The target was an AbrB/MazE/SpoVT family DNA-binding domain-containing protein from Acetobacteraceae, possibly a single domain of it.

Target sequence: MAHNYAKPLTEQVRIERVLSRIPQDWGIRVERVPSQGWKAYLHPPEYDEQEGMFFETLAEALEDIWRKMRR

Starting nanobody (VHH), numbered sequentially along the chain: QVQLQESGGGLVQAGGSLRLSCAASGSKKSILEMGWYRQAPGKQRELVAVIIIENTDYADSVKGRFTISRDNAKNTVYLQMDSLRPEDTAVYYCNAKLKINSPEQYWGQGTQVTVSS

In silico complex, binder last:
Amino acid sequence: MAHNYAKPLTEQVRIERVLSRIPQDWGIRVERVPSQGWKAYLHPPEYDEQEGMFFETLAEALEDIWRKMRR
Amino acid sequence: QVQLQESGGGLVQAGGSLRLSCAASGSKKSILEMGWYRQAPGKQRELVAVIIIENTDYADSVKGRFTISRDNAKNTVYLQMDSLRPEDTAVYYCNAKLKINSPEQYWGQGTQVTVSS
Repeated sequence: MAHNYAKPLTEQVRIERVLSRIPQDWGIRVERVPSQGWKAYLHPPEYDEQEGMFFETLAEALEDIWRKMRR
Repeated sequence: QVQLQESGGGLVQAGGSLRLSCAASGSKKSILEMGWYRQAPGKQRELVAVIIIENTDYADSVKGRFTISRDNAKNTVYLQMDSLRPEDTAVYYCNAKLKINSPEQYWGQGTQVTVSS
């Protein structure tokens, strides 16, 4: 009997979700460094720009910094 | 460079209320994360409440009784403490972190809160 598993979110869907959650008046920068991966920066108005950590994918980099700043 | 000045501690009866304040100086920008920690005699310092931008979180033991808030124009964080219990007796410390992924943080001197039964 086949199981009906939910499919994992694709990289594209994950990026779209996190970008839609970040407020429109925040700055967003991304950086790709060969051999290190992706790093995202978020810049809320009135605060200093915040630097994320390196991740293998852009989705991970955006999700990590957003989760830390949201919570 | 960032200096934190706590105020509002004192002696209060159980069931009473106190409001702690912590003013930050030395930064022109709003501080990313501010919070309150406490340390009772013989115990480790523990998180009480934290605010990151507009998002708040609380230790389970204070949920529903304590409220953290901030005034970014004054770079000041507050802790409204209601329904105080003797178990809330501790030195309360203000904490500030400017960068999300840095170990750098700043502490105030602490303010004593004593709740009598």

All structures and outcomes here came from computational predictions, and no affinity was measured.

## Variant 1: position 101

Once the binder's asparagine 101 was changed to arginine, predicted affinity was lower than for the starting design, the first template. In CDR3, Asn101 had hydrogen-bonded to the target's Lys68 and Glu51 backbone and rested against Met53. Arginine formed a salt bridge with Glu51, but lost both hydrogen bonds and came near the target's positive Lys39, which probably outweighed the gain.

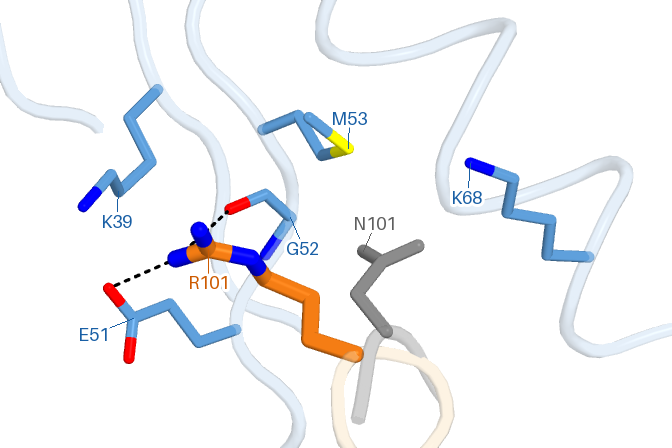
Asparagine 101 to arginine, with the old side chain gray, the new one orange, and target Lys39, Glu51, Met53 and Lys68 blue. Here and below, any dashes link polar atoms that lie close in one sampled model; the description keeps to bonds found in a majority of the models.

## Variant 2: position 99

For the lysine 99 to glutamate variant, the computed strength of binding shrank. Both side chains at this CDR3 position only grazed the target's Gln50, but over in CDR1, Ser30 lost its backbone hydrogen bond to the target's Glu46. An added negative charge may have suited this acidic target loop poorly.

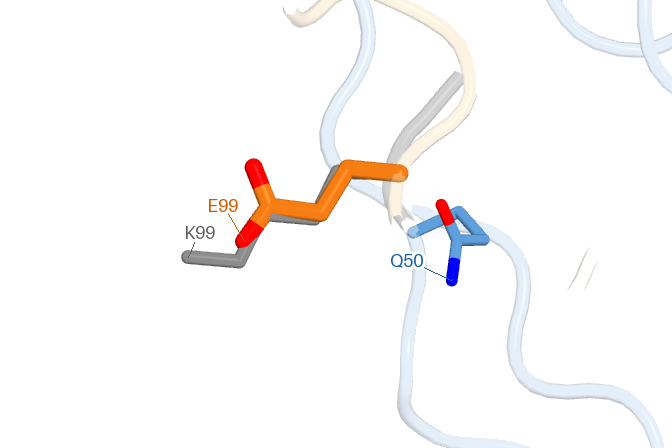
Lysine 99 to glutamate, beside target Gln50.

## Variant 3: positions 30 and 100

The variant combining serine 30 to aspartate with isoleucine 100 to arginine was severely impaired in predicted binding. Ser30 in CDR1 had contacted the target's Glu46 and Tyr47, while Ile100 in CDR3 had lain against Lys68 and Met69 and made a backbone hydrogen bond to Gln50. No reliable bound arrangement emerged. Each substitution could have put like charges together, so neither could be blamed alone.

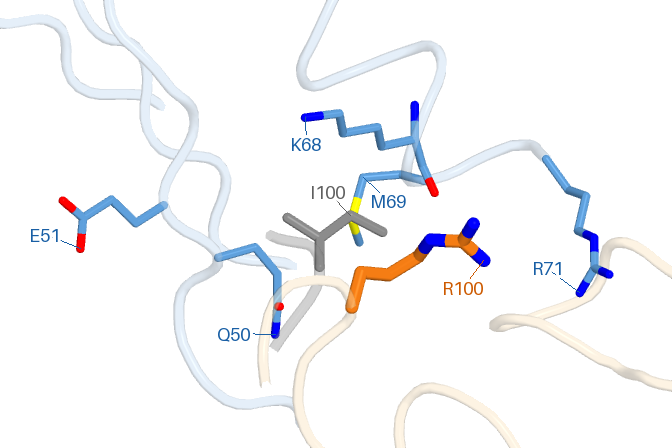
Isoleucine 100 to arginine, with target Gln50, Lys68 and Met69.

## Variant 4: position 99

Modelled binding to the target, given lysine 99 to threonine, dropped. Threonine, like lysine, hardly reached the target's Gln50, so the contacts offered no explanation. Since neutral and acidic replacements both fared worse, lysine may have helped through long-range attraction or by shaping CDR3.

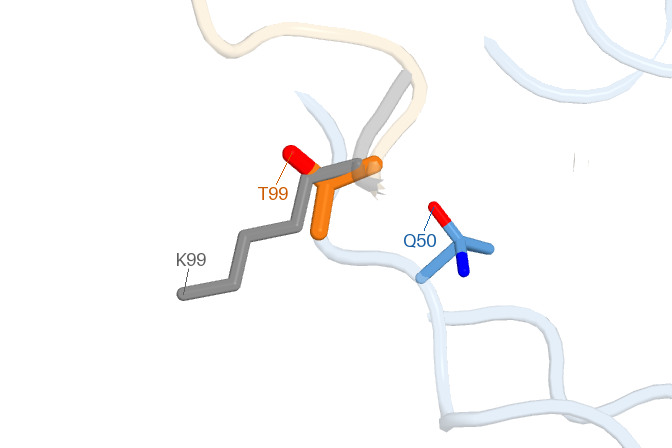
Lysine 99 to threonine, beside target Gln50.

## Variant 5: position 31

With isoleucine 31 changed to tyrosine, affinity was expected to be lower. This CDR1 residue only brushed the target's Tyr47 before and after, so the aromatic ring gained nothing. The contacts left the decline unexplained.

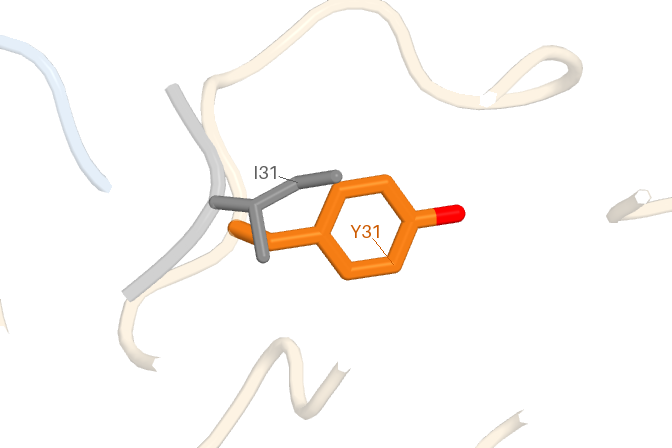
Isoleucine 31 to tyrosine, with no target residue near enough to draw.

## Variant 6: position 100

For the isoleucine 100 to tryptophan variant, the predicted strength of binding fell sharply. The complex could no longer be modelled with confidence. Isoleucine had fitted against the target's helical Lys68 and Met69, and that space probably could not accept a large, rigid ring.

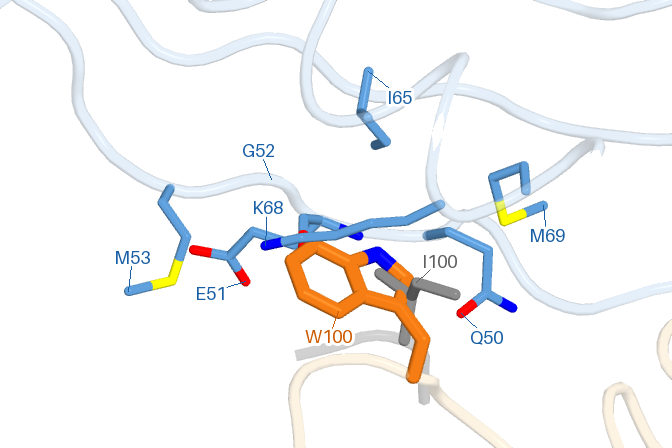
Isoleucine 100 to tryptophan, with target Gln50, Ile65, Lys68 and Met69.

## Variant 7: position 52

Binding-wise, the isoleucine 52 to valine variant was predicted to be essentially unchanged. The shorter CDR2 side chain still met the target's Met69 and Arg71, and the binder's Val50 picked up contact with Arg71. One carbon fewer seemed tolerable, but the template kept isoleucine.

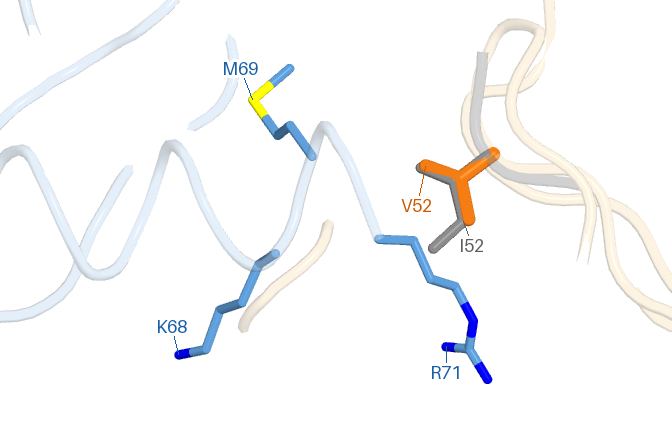
Isoleucine 52 to valine, with target Lys68, Met69 and Arg71.

## Variant 8: position 29

Computed binding, given lysine 29 to alanine, stayed about level. In CDR1, lysine had leaned on the target's Tyr47 and Asp48, whereas alanine reached only Tyr47. The Asp48 contact apparently added little, and the template stayed as it was.

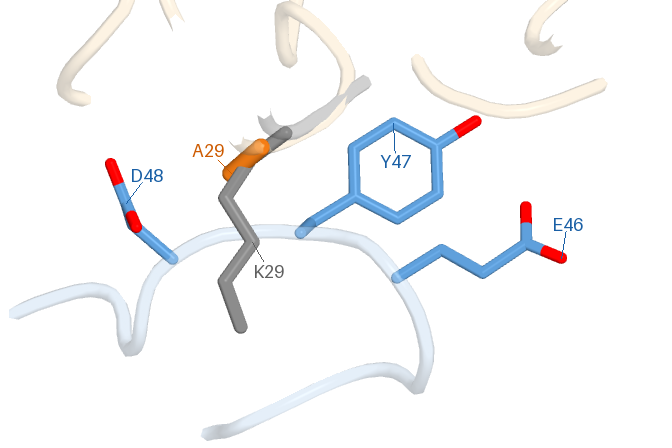
Lysine 29 to alanine, with target Glu46, Tyr47 and Asp48.

## Variant 9: position 55

Once asparagine 55 was changed to aspartate, predicted affinity was higher. In CDR2, asparagine had simply rested against the target's Arg70. Aspartate instead lay against Arg71 and hydrogen-bonded to its backbone, and the binder's Asp57 also gained contact with Arg71. A negative charge plausibly suited the two arginines that end the target chain. This variant became the template.

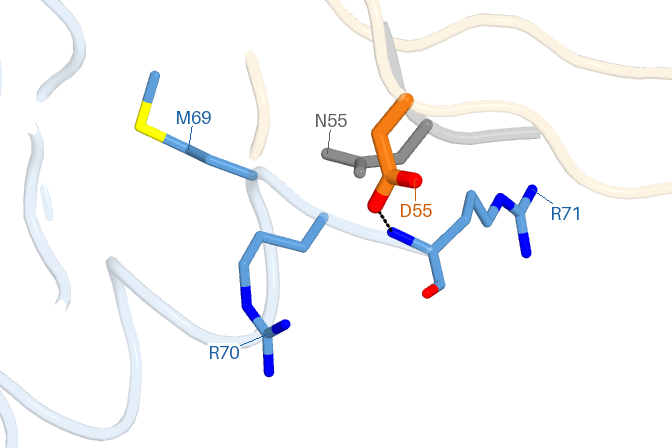
Asparagine 55 to aspartate, with target Met69, Arg70 and Arg71.

## Variant 10: position 30

For the serine 30 to arginine variant, the modelled strength of binding held roughly steady. The backbone hydrogen bond to the target's Glu46 survived, as did contact with Tyr47. Arginine added packing against Glu46, but the binder's framework residue Asn72 lost its hydrogen bond to Tyr47. These may have cancelled out, and serine was retained.

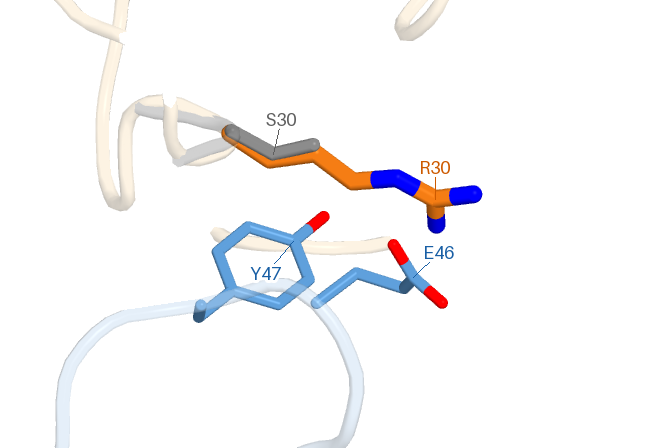
Serine 30 to arginine, with target Glu46 and Tyr47.

## Variant 11: position 100

The isoleucine 100 to glycine variant was greatly impaired in computed binding. In the current template, isoleucine nestled among the target's Gln50, Ile65, Lys68 and Met69. With glycine, no dependable placement of the binder was found. Taken with tryptophan, this suggested a site that needed filling by a hydrophobic side chain of moderate size, though glycine may also have loosened CDR3.

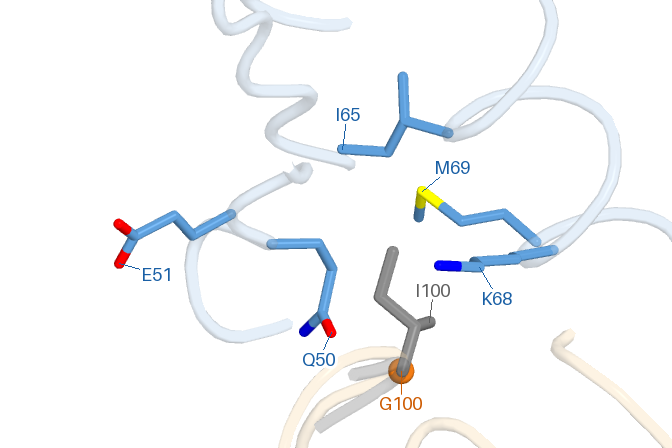
Isoleucine 100 to glycine, with target Gln50, Ile65, Lys68 and Met69.

## Variant 12: position 101

Predicted binding to the target, given asparagine 101 to serine, declined. Serine kept the hydrogen bond to the target's Glu51 backbone, but lost the one to Lys68 and the packing against Met53 and Lys68. It was probably too short to span both sides of the site.

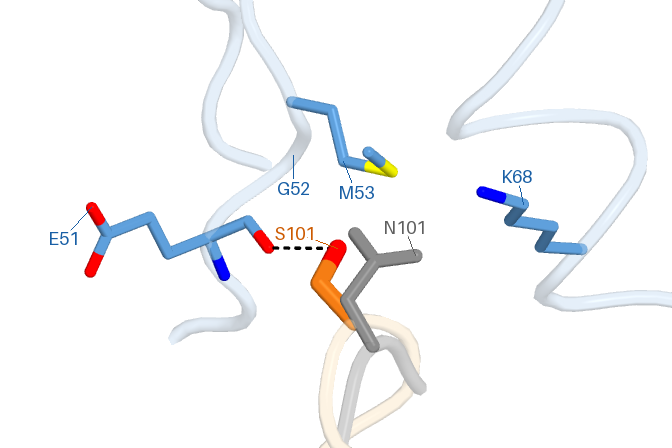
Asparagine 101 to serine, with target Glu51, Met53 and Lys68.

## Variant 13: position 52

With isoleucine 52 changed to leucine, affinity was expected to be higher. Isoleucine had touched the target's Met69, Arg70 and Arg71 in this template. Leucine kept only Met69 and Arg71, while the binder's Leu32 newly reached Met69. Since valine had made little difference, leucine's different branching may have let the hydrophobic side chains settle better around the methionine. The substitution was carried forward.

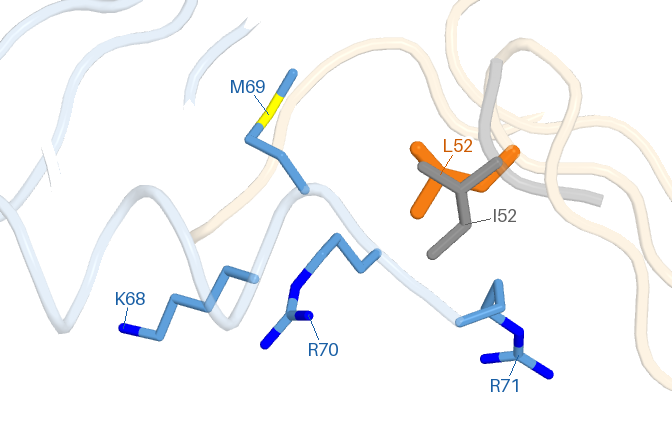
Isoleucine 52 to leucine, with target Met69, Arg70 and Arg71.

## Variant 14: position 54

For the glutamate 54 to aspartate variant, the computed strength of binding stayed much the same. Neither residue at this CDR2 position kept a stable contact with the target. Neighboring Asp55 gained a salt bridge with the target's Arg70, but without a clear overall benefit, and the template kept glutamate.

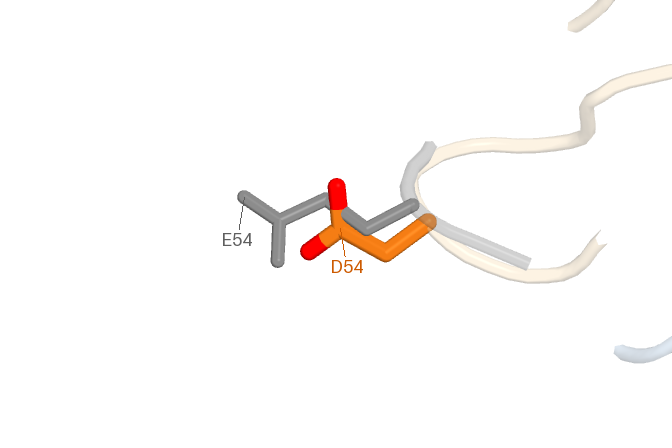
Glutamate 54 to aspartate, with no target residue within drawing range.

## Variant 15: positions 98 and 102

The variant pairing leucine 98 to lysine with serine 102 to threonine, both in CDR3, was improved in modelled binding. Lysine preserved leucine's backbone hydrogen bond to the target's Gln50 and added a salt bridge with Asp48. Position 102 made no lasting target contact before or after. The salt bridge was the likelier cause, but neither substitution was tested alone. Both entered the template.

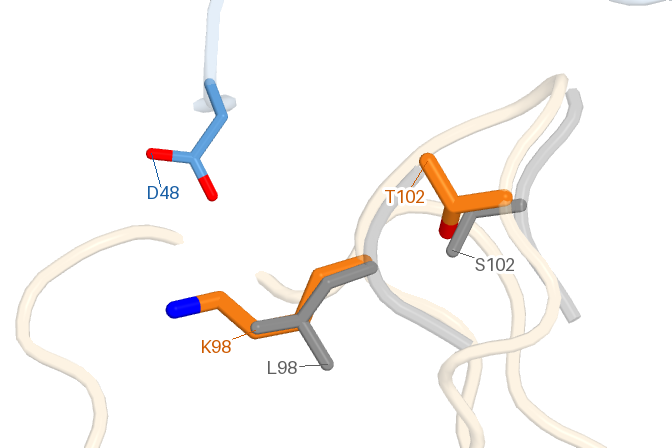
Leucine 98 to lysine and serine 102 to threonine, with target Asp48.

## Variant 16: position 101

Expected binding, given asparagine 101 to leucine, weakened. Leucine touched the target's Gly52 and Lys68, but the hydrogen bonds to Glu51 and Lys68 and the Met53 contact disappeared. The binder's Ile100 also lost its packing against Gln50 and Ile65. All three replacements of Asn101 had lost the Lys68 hydrogen bond, suggesting that the amide's reach and polarity both mattered.

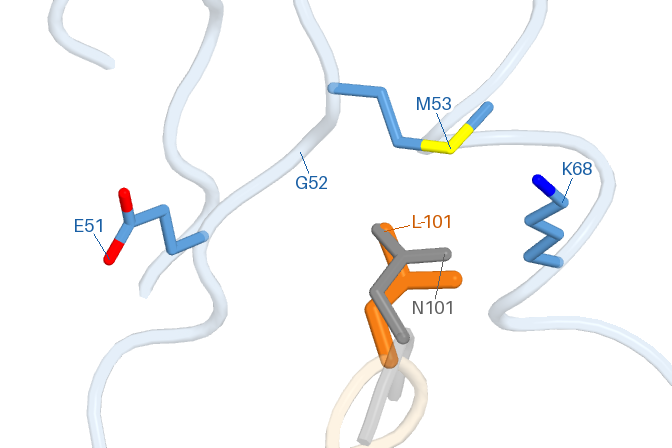
Asparagine 101 to leucine, with target Glu51, Gly52, Met53 and Lys68.

## Variant 17: positions 29 and 55

Once lysine 29 to arginine and aspartate 55 to phenylalanine were both in the sequence, predicted affinity was lower. Arg29 kept the contacts with the target's Tyr47 and Asp48 and added a salt bridge to Asp48. Phe55 lay against Arg70 and Arg71 but gave up the Arg70 salt bridge that Asp55 made in this template, and the binder's Val50 lost contact with Arg71. Removing the acid was the more plausible cause, although the pairing left that unproven.

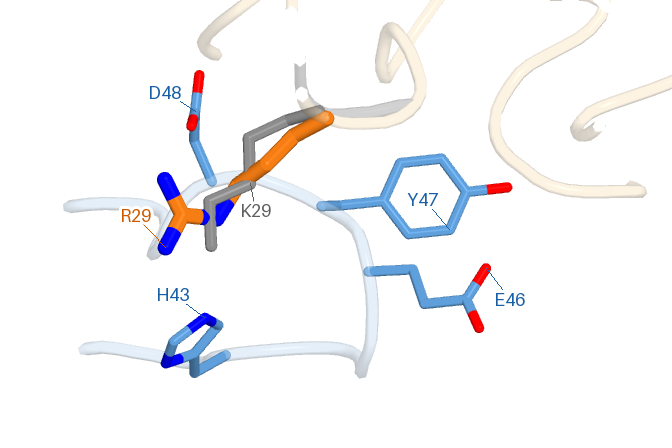
Lysine 29 to arginine, with target Glu46, Tyr47 and Asp48.

## The final design

The best design was variant 15, which carried asparagine 55 to aspartate, isoleucine 52 to leucine, leucine 98 to lysine and serine 102 to threonine. Its interface was modelled with confidence, and its predicted binding was far better than at the start.

Final sequence: QVQLQESGGGLVQAGGSLRLSCAASGSKKSILEMGWYRQAPGKQRELVAVILIEDTDYADSVKGRFTISRDNAKNTVYLQMDSLRPEDTAVYYCNAKKKINTPEQYWGQGTQVTVSS

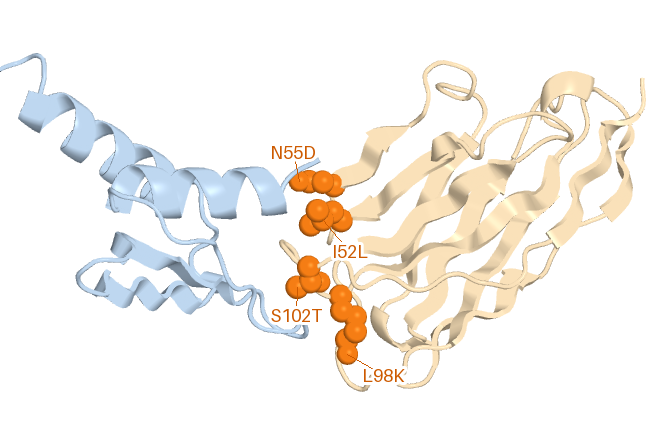
The final complex, with the target pale blue, the binder pale orange and the side chains that differ from the start as orange spheres.

## What this target wanted from a binder

The predictions favored a CDR3 anchored by a medium-sized hydrophobic residue, Ile100, against the target's Ile65, Lys68 and Met69. Beside it, they favored the compact amide of Asn101, linking the target's Glu51 backbone to Lys68. Leucine was the best residue tried at binder position 52, sharing the target's Met69 with Leu32.

They also favored matching charges to each region. The target's Arg70 and Arg71 were met by the binder's Asp55, Glu33 and Asp57, while its Asp48 paired with Lys98. The binder's Ser30, Ile53 and Asn72 held the target around Tyr47, though these were less thoroughly tested, and positions 29, 30 and 54 each tolerated a substitution.

The predictions argued most strongly against making position 100 very large or very small. They also disfavored replacing Asn101 or Lys99, putting tyrosine at 31 and, less certainly, removing the acid at 55. A new salt bridge did not secure better predicted binding when established polar contacts were lost along the way.